Fitting a nanobody to an ichnovirus protein

The surface this nanobody covers combines a stretch of beta strands, a neighboring helix and a short loop. It belongs to AsIV-cont00015-ORF1, from Apophua simplicipes ichnovirus, and it mixes leucines and aromatic rings with charged glutamates and lysine. Every structure and outcome here is computed from predicted interfaces, and none is measured.

Target sequence: MYCVVDVLGFKQSGKEFVLKEFAMVTIDVKTVKHLEFVVKPPYPFNSLLKEYQYINSRLTRNVHGISWDSGTIPYEESKLYIRELLKKVHTIYVRGSEKRVWLRSLLNFSVQVVDLKKLECPSARELKKVSELHMCI

Starting nanobody: QVQLVESGGGLVQAGGSLRLSCAASGYTSSIDIIGWYRQAPGKERELVAGILIDFDVTYYADSVKGRFTISRDNAKNTVYLQMNSLKPEDTAVYYCAARLRSSLEKLYWGQGTQVTVSS

Residues are numbered sequentially along each chain, without an antibody numbering scheme. Initially, the binder's CDR2 loop spans the target's helix and the strand around K33, while CDR3 reaches target E36 and T72. Each round makes one or more swaps in the parent sequence, meaning the best design so far.

Q: How does L52Y+K106H+L107Y alter the interaction with the target?

A: The predicted interaction is greatly diminished. In the parent, binder L52 rests against target Y81 and L85, while binder L107 meets target T72 and K106 only grazes it. The variant cannot be placed reliably. A larger, more polar tyrosine at 52 may crowd the helix, but the swaps cannot be judged separately.

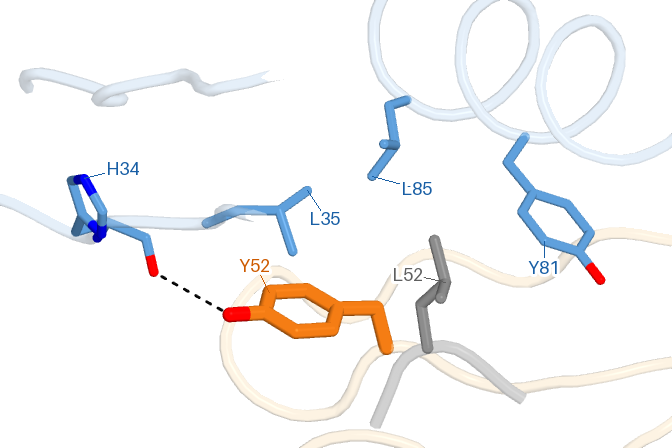
L52Y near target H34, L35, Y81 and L85, with the old side chain gray, the new one orange and target residues blue. Here and below, any dashes link polar atoms that lie close in one sampled model; the text goes by what most predictions agree on, which may be fewer bonds.

Q: Does the V57F variant lose affinity?

A: Yes, predicted affinity drops sharply. Binder V57, in CDR2, lies against E84 on the target helix, and with phenylalanine there no convincing complex emerges. The ring is plausibly too big for a spot that accommodates valine.

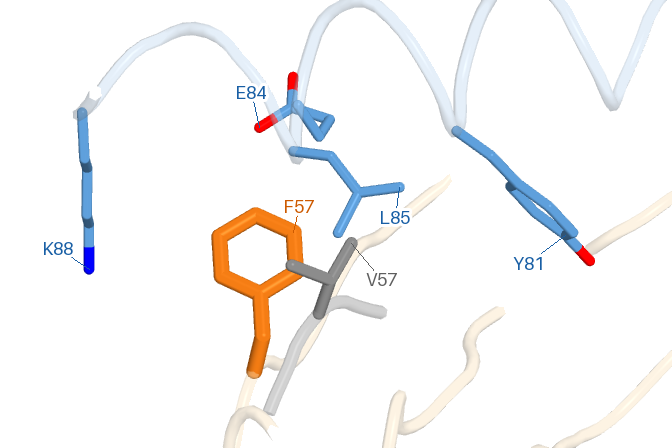
V57F beside target Y81, E84, L85 and K88.

Q: Should I prioritize F55T+L104R+L107F when choosing binders to make?

A: No, modelled binding falls a long way. Binder F55 bridges target M24, K33, H34 and L35 in the strands and L85 in the helix. In CDR3, L104 touches target E36, and both replaced leucines contact target T72. Threonine probably cannot fill the ring's space, though the variant's placement is uncertain and any of the swaps could contribute.

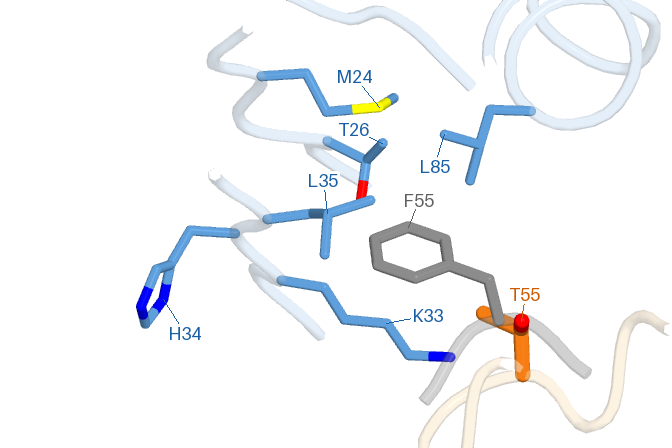
F55T overlaid on the parent's pose, among target M24, K33, H34, L35 and L85.

Q: What does V57H do to the interaction?

A: It is predicted to weaken severely. The valine's contact with target E84 gives way to no dependable binding arrangement. Histidine is more polar than phenylalanine yet fares similarly, which suggests that size or shape is the trouble.

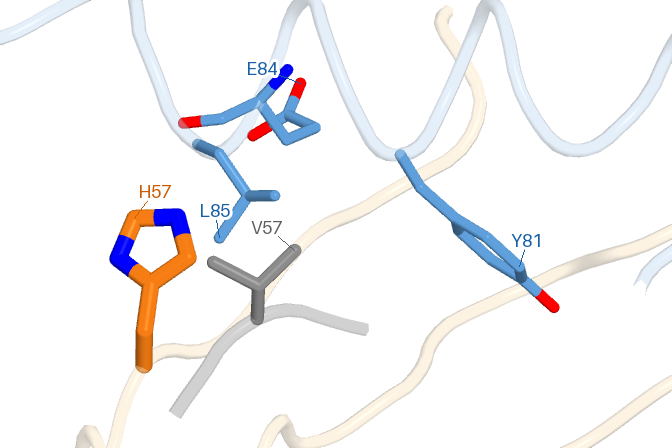
V57H next to target Y81, E84 and L85.

Q: Does Y59P+E105D cost affinity?

A: No, it brings a large predicted gain and becomes the parent sequence. Binder Y59 lies on target E77, L80 and Y81, whereas proline sits on L80, Y81 and E84. Binder I33 also picks up target Y81. In CDR3, E105 gives up target V38, and the shorter aspartate just brushes T72. Compact proline may let the binder settle better against the helix, although neither swap is tested alone.

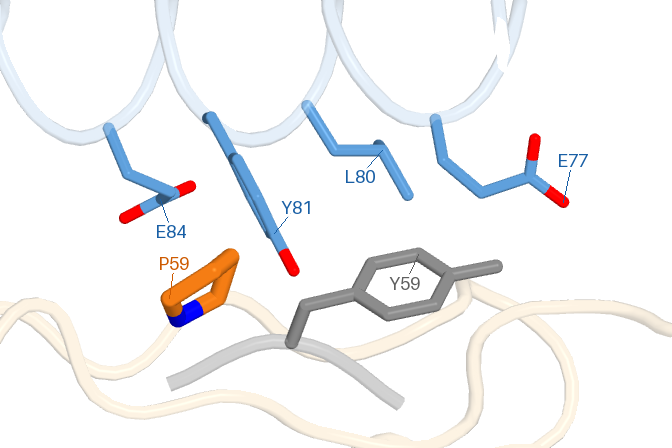
Y59P alongside target E77, L80, Y81 and E84.

Q: Is D54N+V57I worth prioritizing?

A: No, computed binding falls. Binder position 54 keeps its backbone hydrogen bond to target K33. The parent's V57 now touches target E84 and K88, while isoleucine touches E84 and L85. Its extra carbon may be awkward here, or the lost charge at 54 may matter.

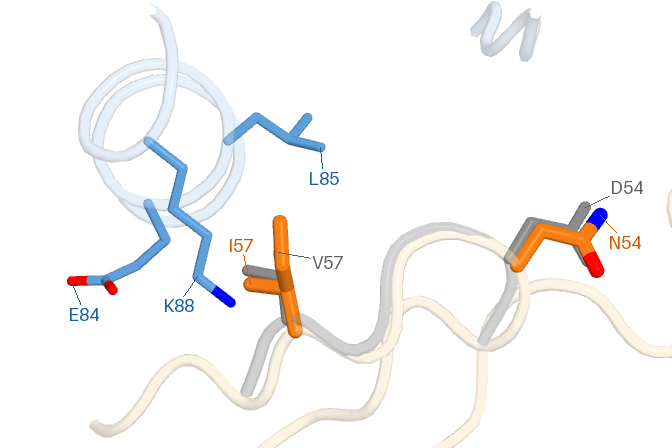
D54N+V57I, with target E84, L85 and K88.

Q: How does L52F change the interaction?

A: The modelled interaction is diminished. Phenylalanine keeps the leucine's contacts with target Y81 and L85 and adds L35 and F37, but binder I33 loses its hold on target Y81. In this parent, the ring may gain its reach at a neighbor's expense.

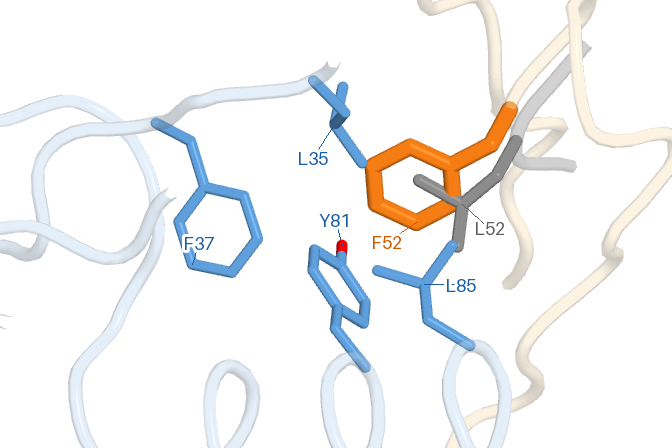
L52F among target L35, F37, Y81 and L85.

Q: Is affinity lost with I33V+L52E+D105Y?

A: Yes, the predicted loss is large, and the bound position becomes unclear. In the parent, binder I33 and L52 share target Y81, L52 also meets target L85, and binder D105 skims target T72. Burying a glutamate on that greasy patch is a likely penalty, though the other swaps may add to it.

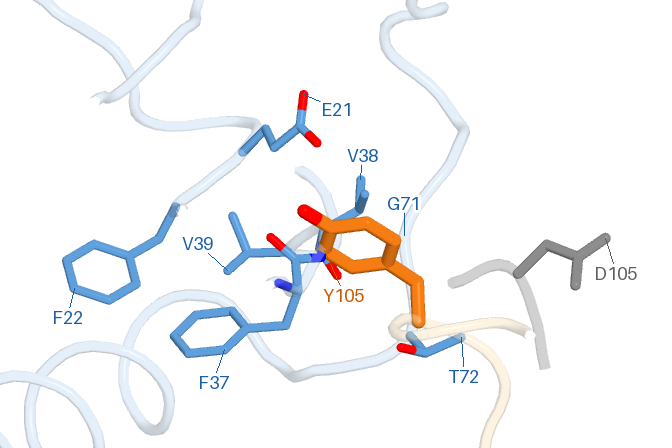
D105Y superimposed on the parent's pose, near target E21, F37, V38 and T72.

Q: Should I33L+D54V+L104R move up the queue?

A: No, expected binding falls steeply. Binder position 33 still touches target Y81, but valine at 54 trades the backbone hydrogen bond to target K33 for simple packing. Arginine at 104 keeps the leucine's contact with target E36, adding salt bridges to E21 and E36 and a backbone hydrogen bond to T72. Attractive new bonds do not guarantee a better design, and these contacts leave the size of the drop unexplained.

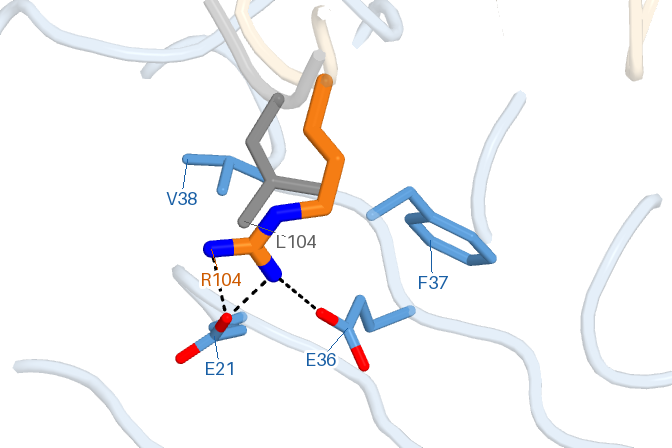
L104R with target E21, E36, F37 and V38.

Q: What happens to the interaction with F55I+D105N?

A: It is computed to be much weaker, with no trustworthy placement. The parent's F55 nestles among target M24, T26, K33, H34, L35 and L85, while its D105 hardly reaches target T72. That makes the missing ring the likelier cause, though this pair cannot establish it.

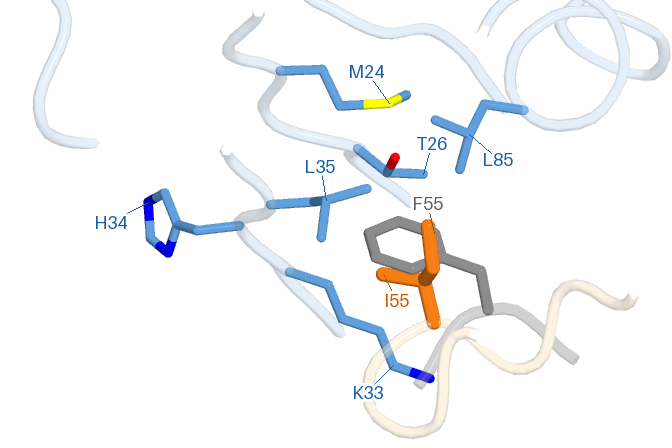
F55I amid target M24, T26, K33, H34, L35 and L85.

Q: Does F55I alone lose affinity?

A: Yes, predicted affinity falls heavily, and again no clear complex forms. This swap is therefore damaging without D105N. Isoleucine is hydrophobic too, so spanning the target's strands and helix seems to take the length and flat face of phenylalanine.

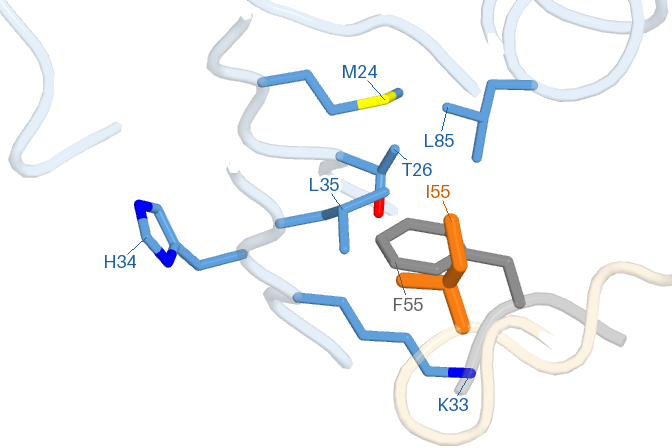
F55I and the surrounding target residues, including K33, H34, L35 and L85.

Q: Should I give L52I priority?

A: There is no particular reason to, since predicted binding is about the same, and the parent keeps leucine. Isoleucine retains target Y81 and L85 and also reaches L35. This position apparently tolerates a differently branched hydrophobic side chain of the same size.

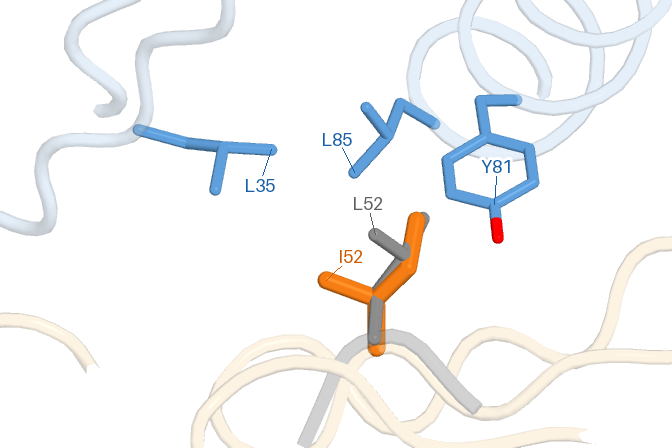
L52I beside target L35, Y81 and L85.

Q: How does L52Y+L107M affect the interaction?

A: The predicted interaction is far weaker. Binder L52 normally meets target Y81 and L85, and binder L107 meets target T72, but the variant has no reliable fit. Both designs containing L52Y fare badly, hinting that its hydroxyl is unwelcome, yet both also change position 107.

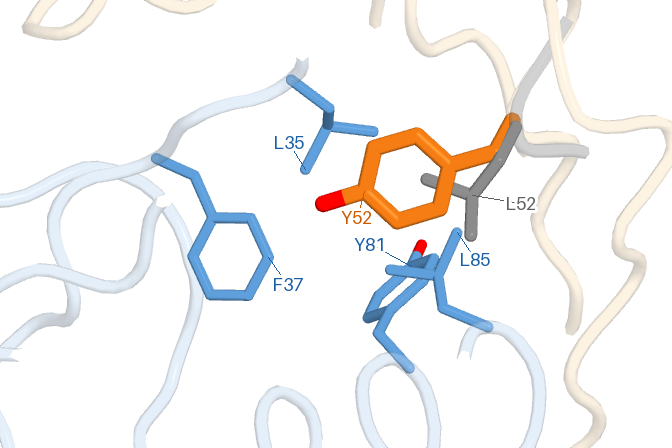
L52Y near target L35, F37, Y81 and L85.

Q: Does V57Y give up affinity?

A: Yes, the modelled loss is large. Valine fits against target E84 and K88, whereas the tyrosine variant cannot be docked with any certainty. Phenylalanine, histidine and tyrosine now all point to too little room for a ring at this part of the helix.

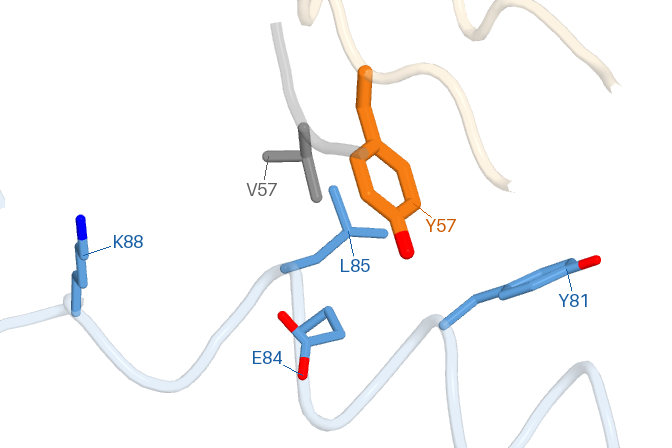
V57Y next to target Y81, E84, L85 and K88.

Q: Does L52F+R99K deserve priority?

A: Not especially, as computed binding is roughly unchanged, and the parent stays. Lysine at 99 copies arginine, hydrogen bonding to the backbone of target E36 and leaning on F37. Phenylalanine at 52 adds target L35, while binder I33 loses target Y81 and binder Y37 loses target P74. R99K appears to offset the cost of L52F alone, but the contacts do not show how.

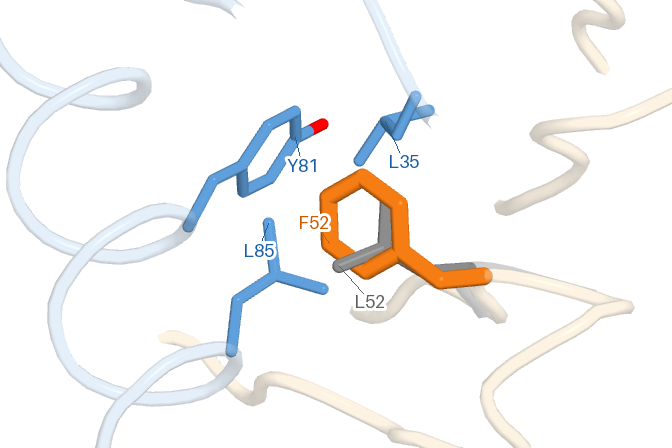
L52F with target L35, Y81 and L85.

Q: How does D32M alter the interaction?

A: The predicted interaction is enhanced, and the swap joins the parent sequence. Aspartate and methionine at this CDR1 position both only graze target L35, so the effect is probably indirect. Binder framework residue Y37 leaves target P74 to touch and hydrogen bond with E77, and binder D105 gains a backbone hydrogen bond to target T72. Binder F55 lets go of target M24 and T26, consistent with a small shift of the whole nanobody.

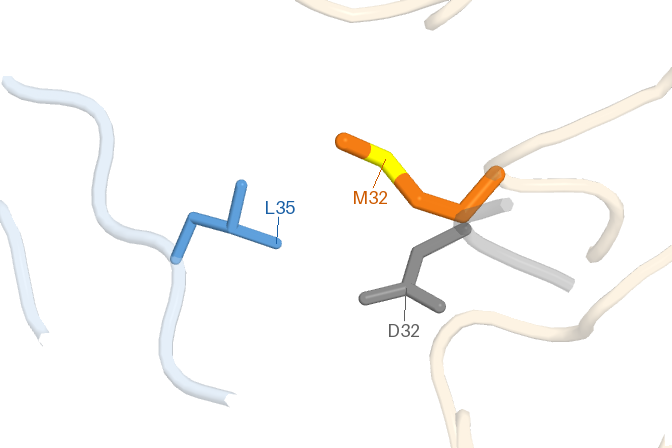
D32M near target L35.

Q: Does the L52F+D56G+L104N variant lose affinity?

A: No, it gains predicted affinity, and all three swaps carry forward. Binder F52 adds target L35 to Y81 and L85, and binder F55 gains contact with target H34. Position 56 has no lasting target contact before or after, and asparagine at 104 gives up the leucine's contact with target F37. Flexible glycine might help CDR2 accommodate the ring, but the parent also carries M32 now, so no single swap can claim the gain.

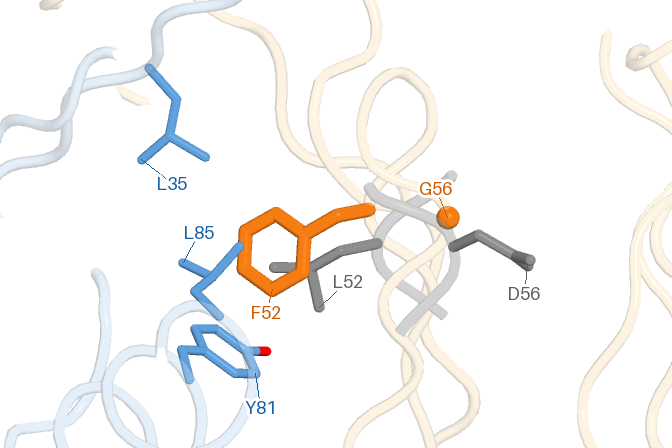
L52F+D56G, with target L35, Y81 and L85.

Q: Should I prioritize I33G+D54T+P59E?

A: No, predicted binding falls drastically, leaving no well-defined complex. In the parent, binder I33 and P59 both touch target Y81, P59 also covers target L80 and E84, and binder D54 makes a backbone hydrogen bond to target K33. Glycine removes a packing side chain, and glutamate may repel target E84, though the individual effects are unknown.

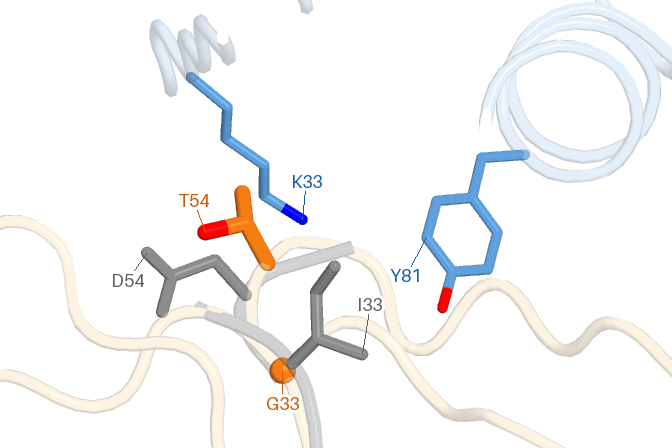
I33G+D54T laid over the parent's pose, with target K33 and Y81.

The best design overall carries D32M+L52F+D56G+Y59P+L104N+E105D. It is predicted to bind far better than the starting nanobody, with a confidently modelled interface.

Final sequence: QVQLVESGGGLVQAGGSLRLSCAASGYTSSIMIIGWYRQAPGKERELVAGIFIDFGVTPYADSVKGRFTISRDNAKNTVYLQMNSLKPEDTAVYYCAARLRSSNDKLYWGQGTQVTVSS

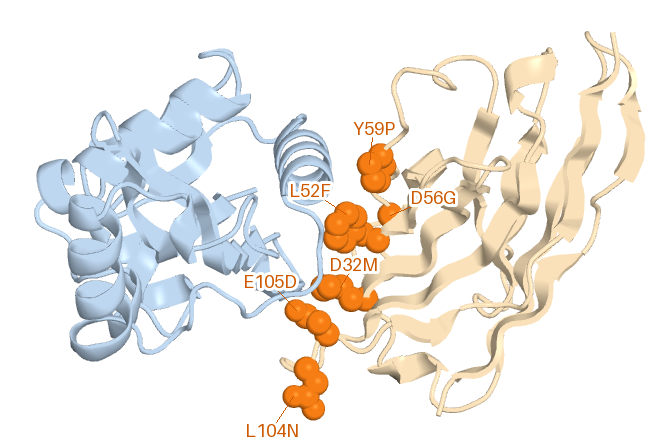
The whole final complex, with the target pale blue, the binder pale orange and side chains that differ from the start as orange spheres.

The predictions favor a hydrophobic CDR2 face fitted to target L35, Y81 and L85. They prefer phenylalanine at binder position 55 to span strand and helix, small valine at 57 against target E84 and L85, and proline at 59, introduced together with D105, against the helix. Position 52 accepts leucine or isoleucine, while phenylalanine depends on the accompanying swaps.

Around that core, the favored design has binder I33 on target Y81, framework Y37 and L47 on target E77, and a backbone hydrogen bond from binder D54 to target K33. Binder R99 and D105 hydrogen bond to T72 in the target loop, and methionine is preferred to aspartate at binder position 32.

The clearest things to avoid, by these predictions, are rings at 57 and giving up the ring at 55. Tyrosine or glutamate at 52 and arginine at 104 also look unpromising, although they appear only alongside other swaps.